# Nanobody mutations at the surface of a bacterial GIY-YIG domain protein

The target is a bacterial GIY-YIG domain-containing protein, or possibly one domain of it: MDPITCRKIEWRGPFSWPDYEKENGLPALPLEKGVYLQAFEYSGGYLIYAAGLTRRYFHTRFKEHTRSYLNGEYNILDVPSATSGIRKEHWHGWEYARNNRDEFEELRSALTPKINYQLCNFRIFVANLGAEPRIHERIESSIMNVLYTQLPPVAELPDRGMFLSKRKPTEQAIILENSCHSILWGLPRHLEI

The starting binder is a nanobody (VHH): QVQLVESGGGLVQPGGSLRLSCAASGFGELASKIEVKGWFRQAPGQGLEAVAAIDVSDDSGYYADSVKGRFTISRDNSKNTLYLQMNSLRAEDTAVYYCAAEEKTPSDYVDPDTYWGQGTLVTVSS

Co-folded model of the target and the binder:
Amino acid sequence: MDPITCRKIEWRGPFSWPDYEKENGLPALPLEKGVYLQAFEYSGGYLIYAAGLTRRYFHTRFKEHTRSYLNGEYNILDVPSATSGIRKEHWHGWEYARNNRDEFEELRSALTPKINYQLCNFRIFVANLGAEPRIHERIESSIMNVLYTQLPPVAELPDRGMFLSKRKPTEQAIILENSCHSILWGLPRHLEI
Amino acid sequence: QVQLVESGGGLVQPGGSLRLSCAASGFGELASKIEVKGWFRQAPGQGLEAVAAIDVSDDSGYYADSVKGRFTISRDNSKNTLYLQMNSLRAEDTAVYYCAAEEKTPSDYVDPDTYWGQGTLVTVSS
């Protein structure tokens, strides 16, 4: 059995969603590219809501996310429920939203304050493994999939509906050694990607 | 042919100020595909460090922690010029400074094309 390559990854955070730093008192996102986790505070740590990547700057990607949230393209959660480990939606996004644009437009003014509250309460963690964008895609997929296999609230809170680019059969397995100064609930110390 | 040319570097004492300029030319229709412009630096024996970036859509500026509050990124669209105002300069700001422009991508699964200048030297020394 050949040793599988092991890569160390340090998750830094929490950082603020762009434009909410003053409201939530968190530092702004670093001027970097890479992988990120969107999380909510929970039980002295953080529940991961979504993993993602960007080949652009984090600020650029998160401003796109802001526009998508405000346009109802993503799920909008009840934040007090989420920070208590309970998934409760105010709006269902993704394919439902694409097929129900008139419904969102009727609800937009009522949903907008809830969206802003969710963005203000997101806690962002980031990491960068350098110029290895395919590895970042595999990190995103592997984190989301490992969360889905666990018990609530870890399995239940995360977002669904996004495309995840899993390891291909021709690609060598890599073991991520995850580290963070904060508790990221459900993120294993060692994760096969 | 795309070209980015930095200017405004030089020797300055600690606590001083400099303003860097980056003149863009040859972009043509490519100009509408640029999403982010920024400044990077490389100190002797160090890796490349992102210093500041500006989002072309709304001119929001973003900064490395090491320069926040001291540096300001801006641009003048009528002149196709990007600026970096550097105040309260320190010895550790000594580096070659590079201007860069980065294209939009159709998804985060595609590497953006990035265009670089040749750099301008900033030396902060007594």

The site centers on a target loop, Thr54 to Tyr57, and the following helix, which carries His59, Thr60, Arg61, Lys63 and Glu64. Around them lie the target's Leu31, Lys33, Leu53 and Glu137. With Arg55 and Arg56 in the loop, the surface is rich in positive charge. Residues are numbered sequentially along each chain, without an antibody numbering scheme.

Every statement about binding comes from scoring a predicted interface, so neither structures nor outcomes are measured. Each variant is made from the running best and compared with it.

## CDR1 and CDR3 around the central loop

The first mutation is Glu35Met in CDR1, where the glutamate forms a salt bridge with target Arg56 and rests against Thr60, close to the like charge of Glu64. The variant scores below the starting design. Methionine only grazes Thr60, so losing the salt bridge and the packing probably costs more than any relief from repulsion gains.

In CDR3, Glu102Pro replaces a glutamate that pairs with target Lys33. Predicted binding is far weaker, and the nanobody can no longer be placed reliably on the target. Proline both removes the charge and restricts the backbone, and either could be responsible.

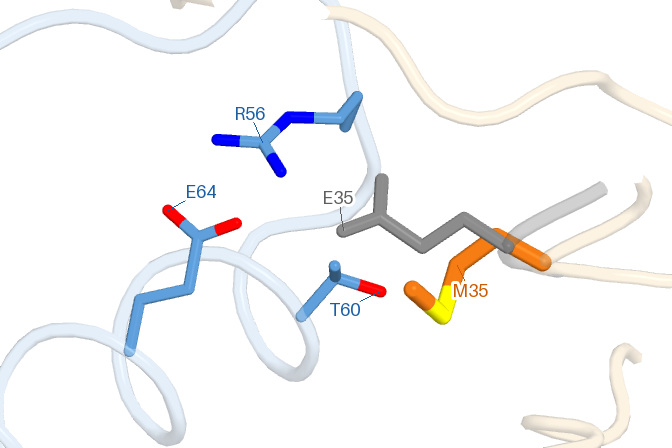
Glu35Met is shown with target Arg56, Thr60 and Glu64, with the old side chain in gray, the new one in orange and target residues in blue. The close-ups each come from a single predicted structure, whose polar contacts are dashed; the description keeps to bonds found in a majority of the models.



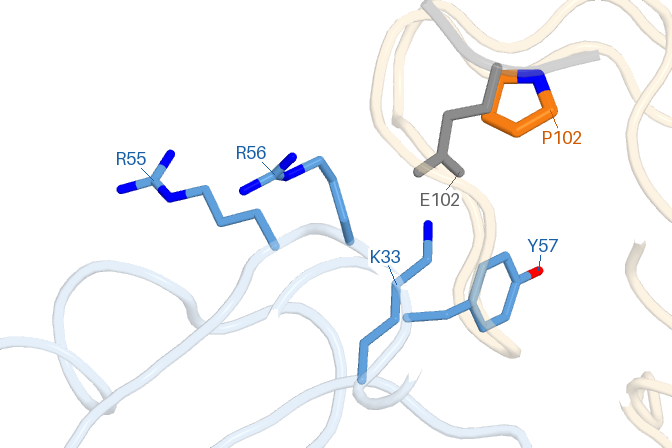
Glu102Pro is laid onto the earlier design's pose, beside target Lys33, Arg55, Arg56 and Tyr57.

Asp108His changes a CDR3 residue that forms salt bridges with target Arg56 and Arg61, a hydrogen bond to Thr54 and a backbone hydrogen bond to Arg55, while sitting near Glu64. The calculation favors the mutation, and the variant becomes the running best. His108 lies against target Leu53, Thr54 and Arg61, hydrogen bonds to Arg61 and pairs backbone to backbone with Arg55. Binder Glu102 also gains contact with target Tyr57. A polar ring that packs well and brings no negative charge near Glu64 seems to suit this spot better than an acid.

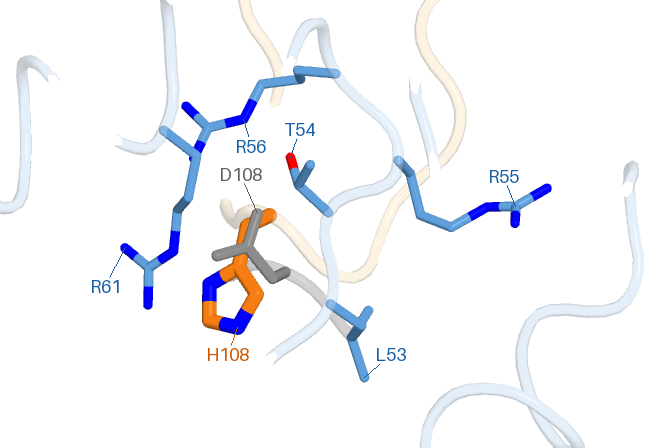
Asp108His is shown among target Leu53, Thr54, Arg55, Arg56 and Arg61.

With His108 in place, binder Glu35 simply rests on target Thr60, and Glu35Tyr puts an aromatic ring there. Predicted binding is about the same, so Glu35 stays. The tyrosine contacts both Arg56 and Thr60, while target Arg56 gains a backbone hydrogen bond with binder Thr105 and packing from His108. The position appears to tolerate a residue that maintains packing, though the added contacts bring no clear benefit.

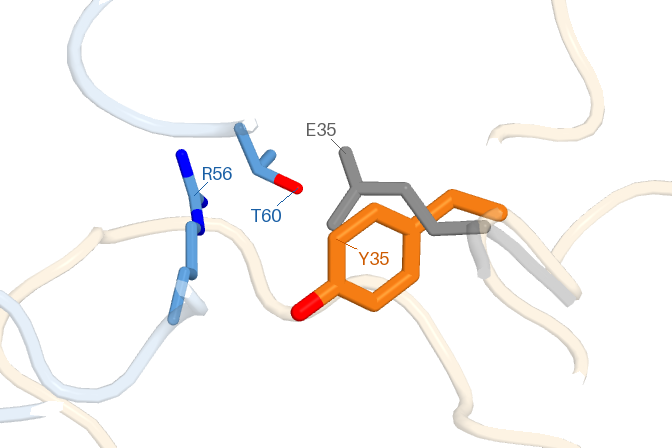
Glu35Tyr is shown next to target Arg56 and Thr60.

## CDR2 at the helix and CDR3 along Arg55

Tyr62Glu exchanges a CDR2 ring that lies against target His59 for an acid. The variant scores far below the running best and has no dependable binding pose. Although target Lys63 is nearby, a negative charge apparently cannot make up for the tyrosine's packing.

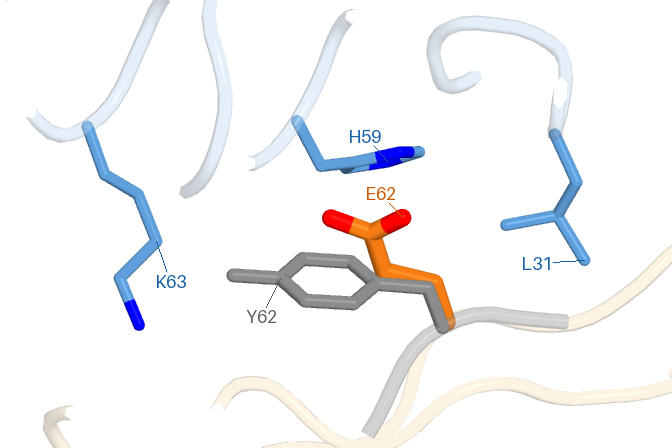
Tyr62Glu is overlaid on the earlier design's pose, with target Leu31, His59 and Lys63.

Pro112Gln alters a CDR3 proline that makes only glancing contact with target Lys33 and Arg55. It is strongly disfavored by the calculation, and the arrangement of the complex becomes uncertain. Such light contacts do not explain the loss, but the proline may hold CDR3 in a shape that its neighbors need.

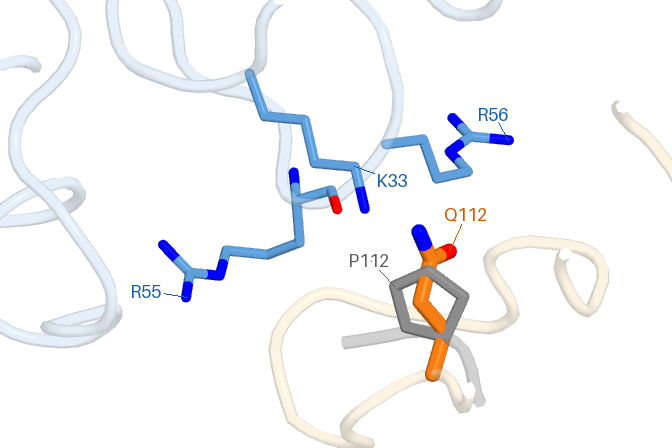
Pro112Gln is placed on the earlier design's pose, near target Lys33, Arg55 and Arg56.

His108Trp enlarges the binder ring that sits against target Leu53, Thr54 and Arg61 and hydrogen bonds to Arg61. Predicted binding is much weaker, with no trustworthy pose. Tryptophan is probably too bulky here, and it lacks the ring nitrogen that lets histidine accept a hydrogen bond.

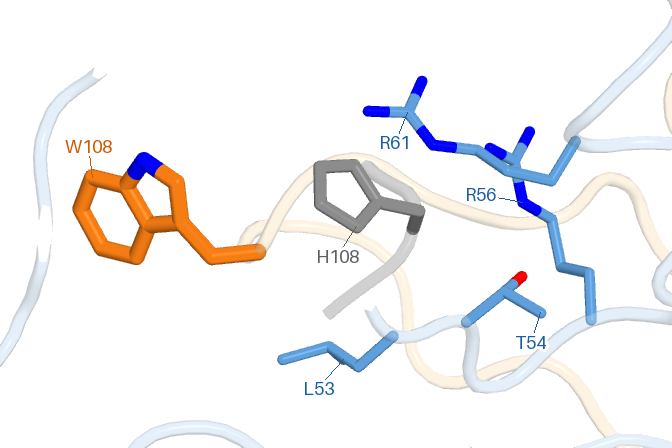
His108Trp is laid onto the earlier design's pose, among target Leu53, Thr54, Arg56 and Arg61.

Back in CDR2, Tyr62Ser keeps a hydroxyl but removes the ring that contacts target His59. This variant falls far below the running best, and its placement is unreliable. Serine is likely too short to cover the surface that tyrosine reaches.

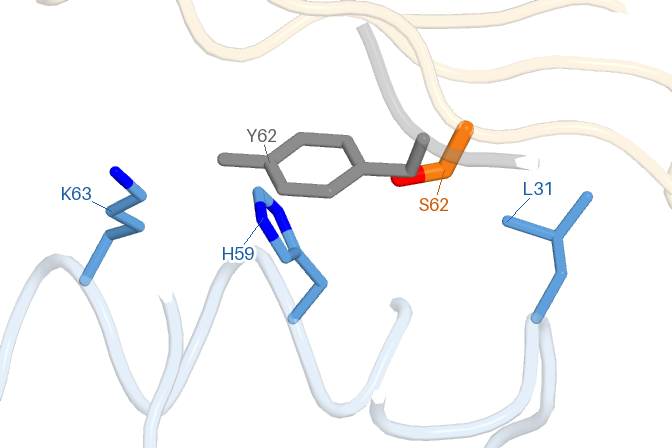
Tyr62Ser is shown with target Leu31, His59 and Lys63.

Asp55Lys reverses the charge of a CDR2 residue that forms a salt bridge with target Lys63. The calculation heavily disfavors it and settles on no convincing pose. The likely cause is that an attraction becomes a repulsion, with the new lysine facing a basic stretch of the target.

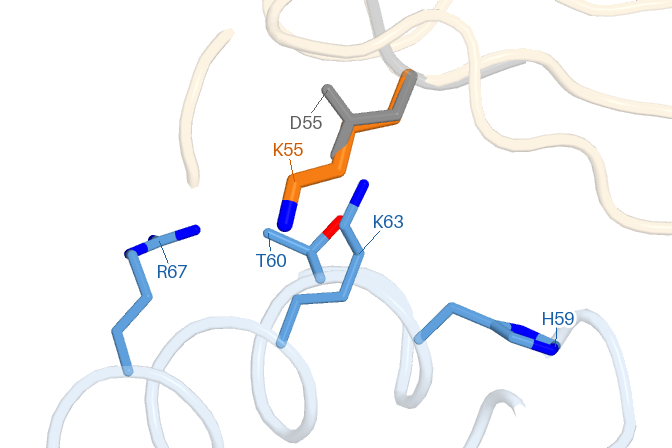
Asp55Lys is overlaid on the earlier design's pose, beside target His59, Thr60, Lys63 and Arg67.

## The Glu137 patch and the helix at His59 and Arg61

Tyr109Arg replaces a CDR3 tyrosine that leans on target Leu53 and Glu137. Predicted binding is stronger, and Arg109 joins His108 in the running best. The arginine keeps the Leu53 contact and forms salt bridges with target Glu137 and Glu140. This corner of an otherwise basic site is acidic, which plausibly rewards a side chain able to bond to its carboxylates.

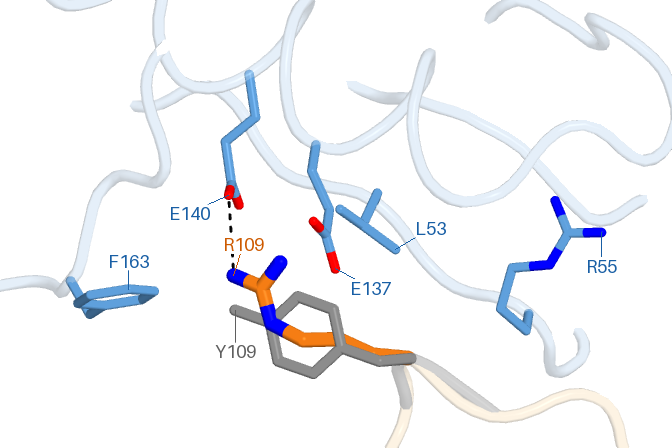
Tyr109Arg is shown with target Leu53, Arg55, Glu137, Glu140 and Phe163.

Tyr62His puts a smaller aromatic ring where the binder's tyrosine now both contacts target His59 and hydrogen bonds to Lys63. The variant scores far below the running best and cannot be positioned with confidence. Taken with the glutamate and serine results, this suggests that the position depends on tyrosine's larger ring and perhaps on the reach of its hydroxyl.

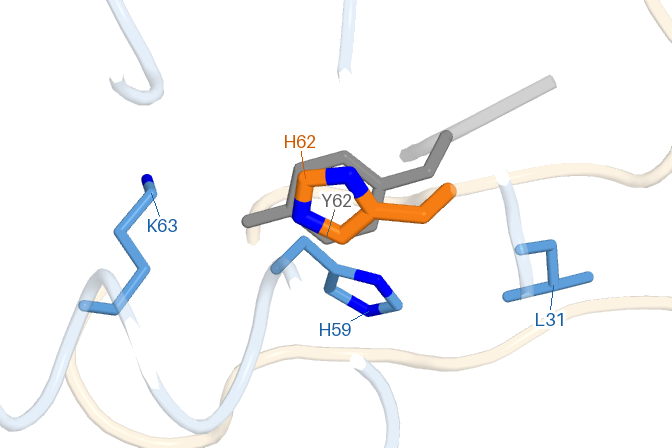
Tyr62His is shown beside target Leu31, His59 and Lys63.

His108Asp restores the starting residue, removing a histidine that touches target Leu53, hydrogen bonds to Arg61 and pairs with the Arg55 backbone. The reversion is disfavored by the calculation, so His108 stays. Aspartate keeps the backbone bond and forms a salt bridge with Arg61, and binder Glu35 regains its bridge to target Arg56. However, position 108 no longer reaches Leu53, binder Arg109 loses its bridge to target Glu137, and binder Asp111 stops packing against target Arg55. Histidine may therefore help to seat the neighboring part of CDR3.

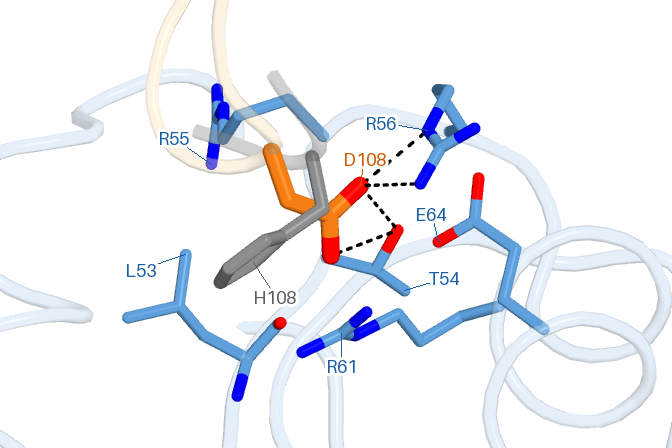
His108Asp is shown among target Leu53, Thr54, Arg55, Arg56, Arg61 and Glu64.

## The rim near Lys63 and Arg56

Ser57Ile places a branched, hydrophobic side chain at a CDR2 position that just brushes target Lys63. Predicted binding is weaker. The isoleucine makes only slight contact with target Arg67, and binder Asp58 ends up near the like charge of target Asp19. That repulsion, together with a nonpolar group left in polar surroundings, may account for the drop.

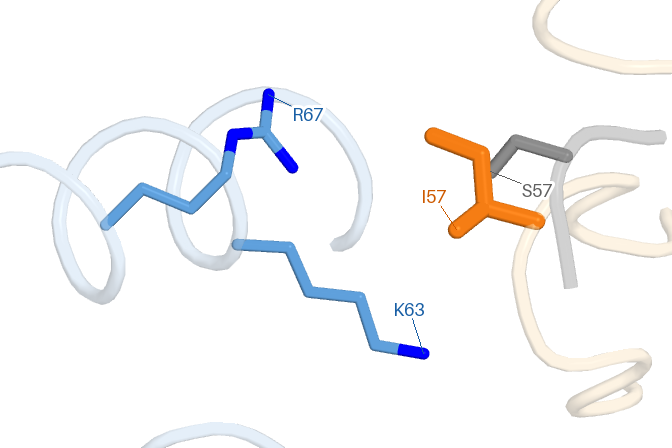
Ser57Ile is shown near target Lys63 and Arg67.

In CDR3, Thr105Tyr enlarges a residue that lightly touches target Arg56. The variant scores far below the running best. The tyrosine finds no consistent partner, binder Asp111 loses its packing against target Arg55, and binder Asp58 again approaches target Asp19. These changes hint at a shift in how the nanobody sits, but they do not fully explain so large a loss.

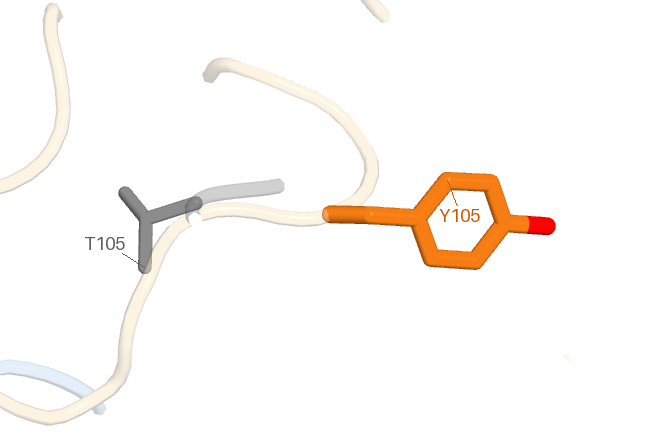
Thr105Tyr is shown with the old binder laid onto the new pose and no target residue close enough to draw.

## CDR3 facing Glu137 and Lys33

Arg109His replaces the binder arginine that contacts target Leu53 and forms salt bridges with Glu137 and Glu140. The mutation is favored by the calculation, and His109 is carried forward. The histidine lies against Glu137 and hydrogen bonds to it, while the salt bridges, the Leu53 contact and the packing of binder Asp111 against target Arg55 disappear. The contacts alone do not explain the gain, though a compact ring may be less costly to fix in place than a long, flexible arginine.

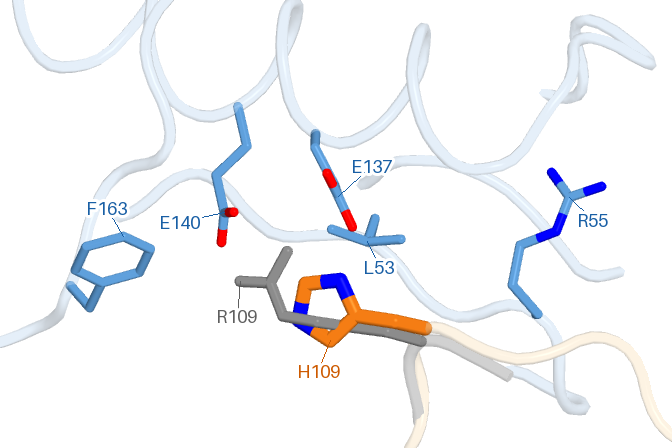
Arg109His is shown with target Leu53, Arg55, Glu137, Glu140 and Phe163.

Glu102Asp shortens the binder acid that pairs with target Lys33 by one methylene group. Predicted binding is far weaker, and Glu102 is retained. The aspartate makes no lasting contact with the target. Since proline also fares badly here, the position appears to need both a negative charge and the length to deliver it.

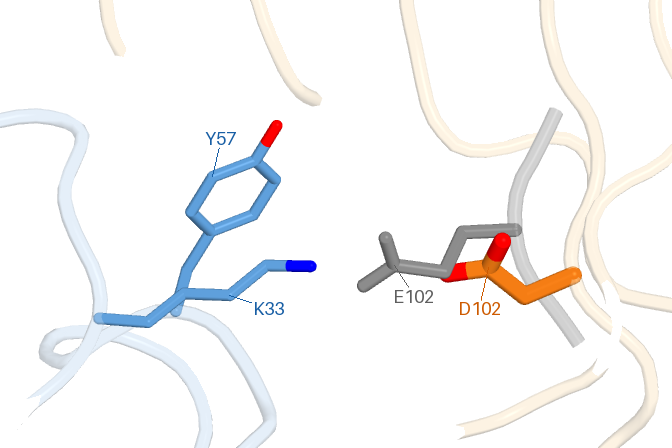
Glu102Asp is shown beside target Lys33 and Tyr57.

## The whole interface

The best design overall carries Asp108His and Tyr109His, the latter reached by way of arginine. It scores far above the starting nanobody, and its interface is predicted with confidence.

Its sequence is: QVQLVESGGGLVQPGGSLRLSCAASGFGELASKIEVKGWFRQAPGQGLEAVAAIDVSDDSGYYADSVKGRFTISRDNSKNTLYLQMNSLRAEDTAVYYCAAEEKTPSHHVDPDTYWGQGTLVTVSS

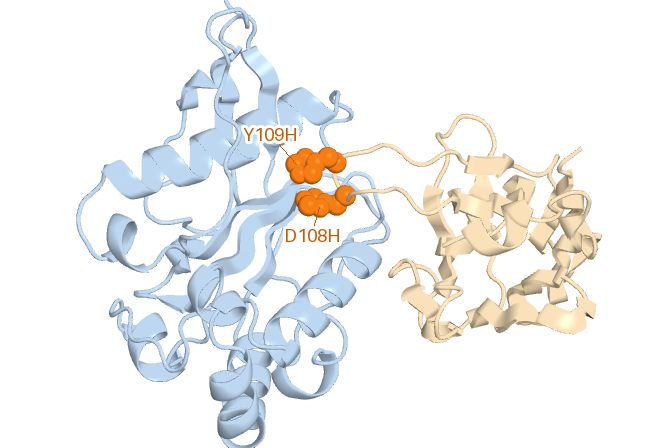
The final complex is shown with the target in pale blue, the binder in pale orange and the side chains changed by Asp108His and Tyr109His as orange spheres.

Against this target, the predictions favor compact, polar rings at binder positions 108 and 109. His108 fits against target Leu53, Thr54 and Arg61 while pairing with the Arg55 backbone, and His109 hydrogen bonds to target Glu137. They also favor tyrosine at binder position 62, against target His59, and proline at 112, probably for loop shape.

The basic residues of the target are best met by acids that can reach them: binder Glu102 for Lys33 and Asp55 for Lys63. Binder Glu35 pairs with target Arg56, although tyrosine scores about as well where it is tried. Other modelled contacts are untested by mutation: binder Asp58 and Ser60 with target Lys63, Asp111 with target Arg55, Val36 with target Tyr57, and Ala50 with target Leu31.

In the binder, the predictions argue against shortening or removing the acid at 102, reversing the charge at 55, shrinking Tyr62 and replacing Pro112 with glutamine. They also disfavor methionine at 35, aspartate or tryptophan at 108, and added bulk at rim positions 57 and 105. Overall, they favor matching the target's charges where the side chain also has the size and reach to fit.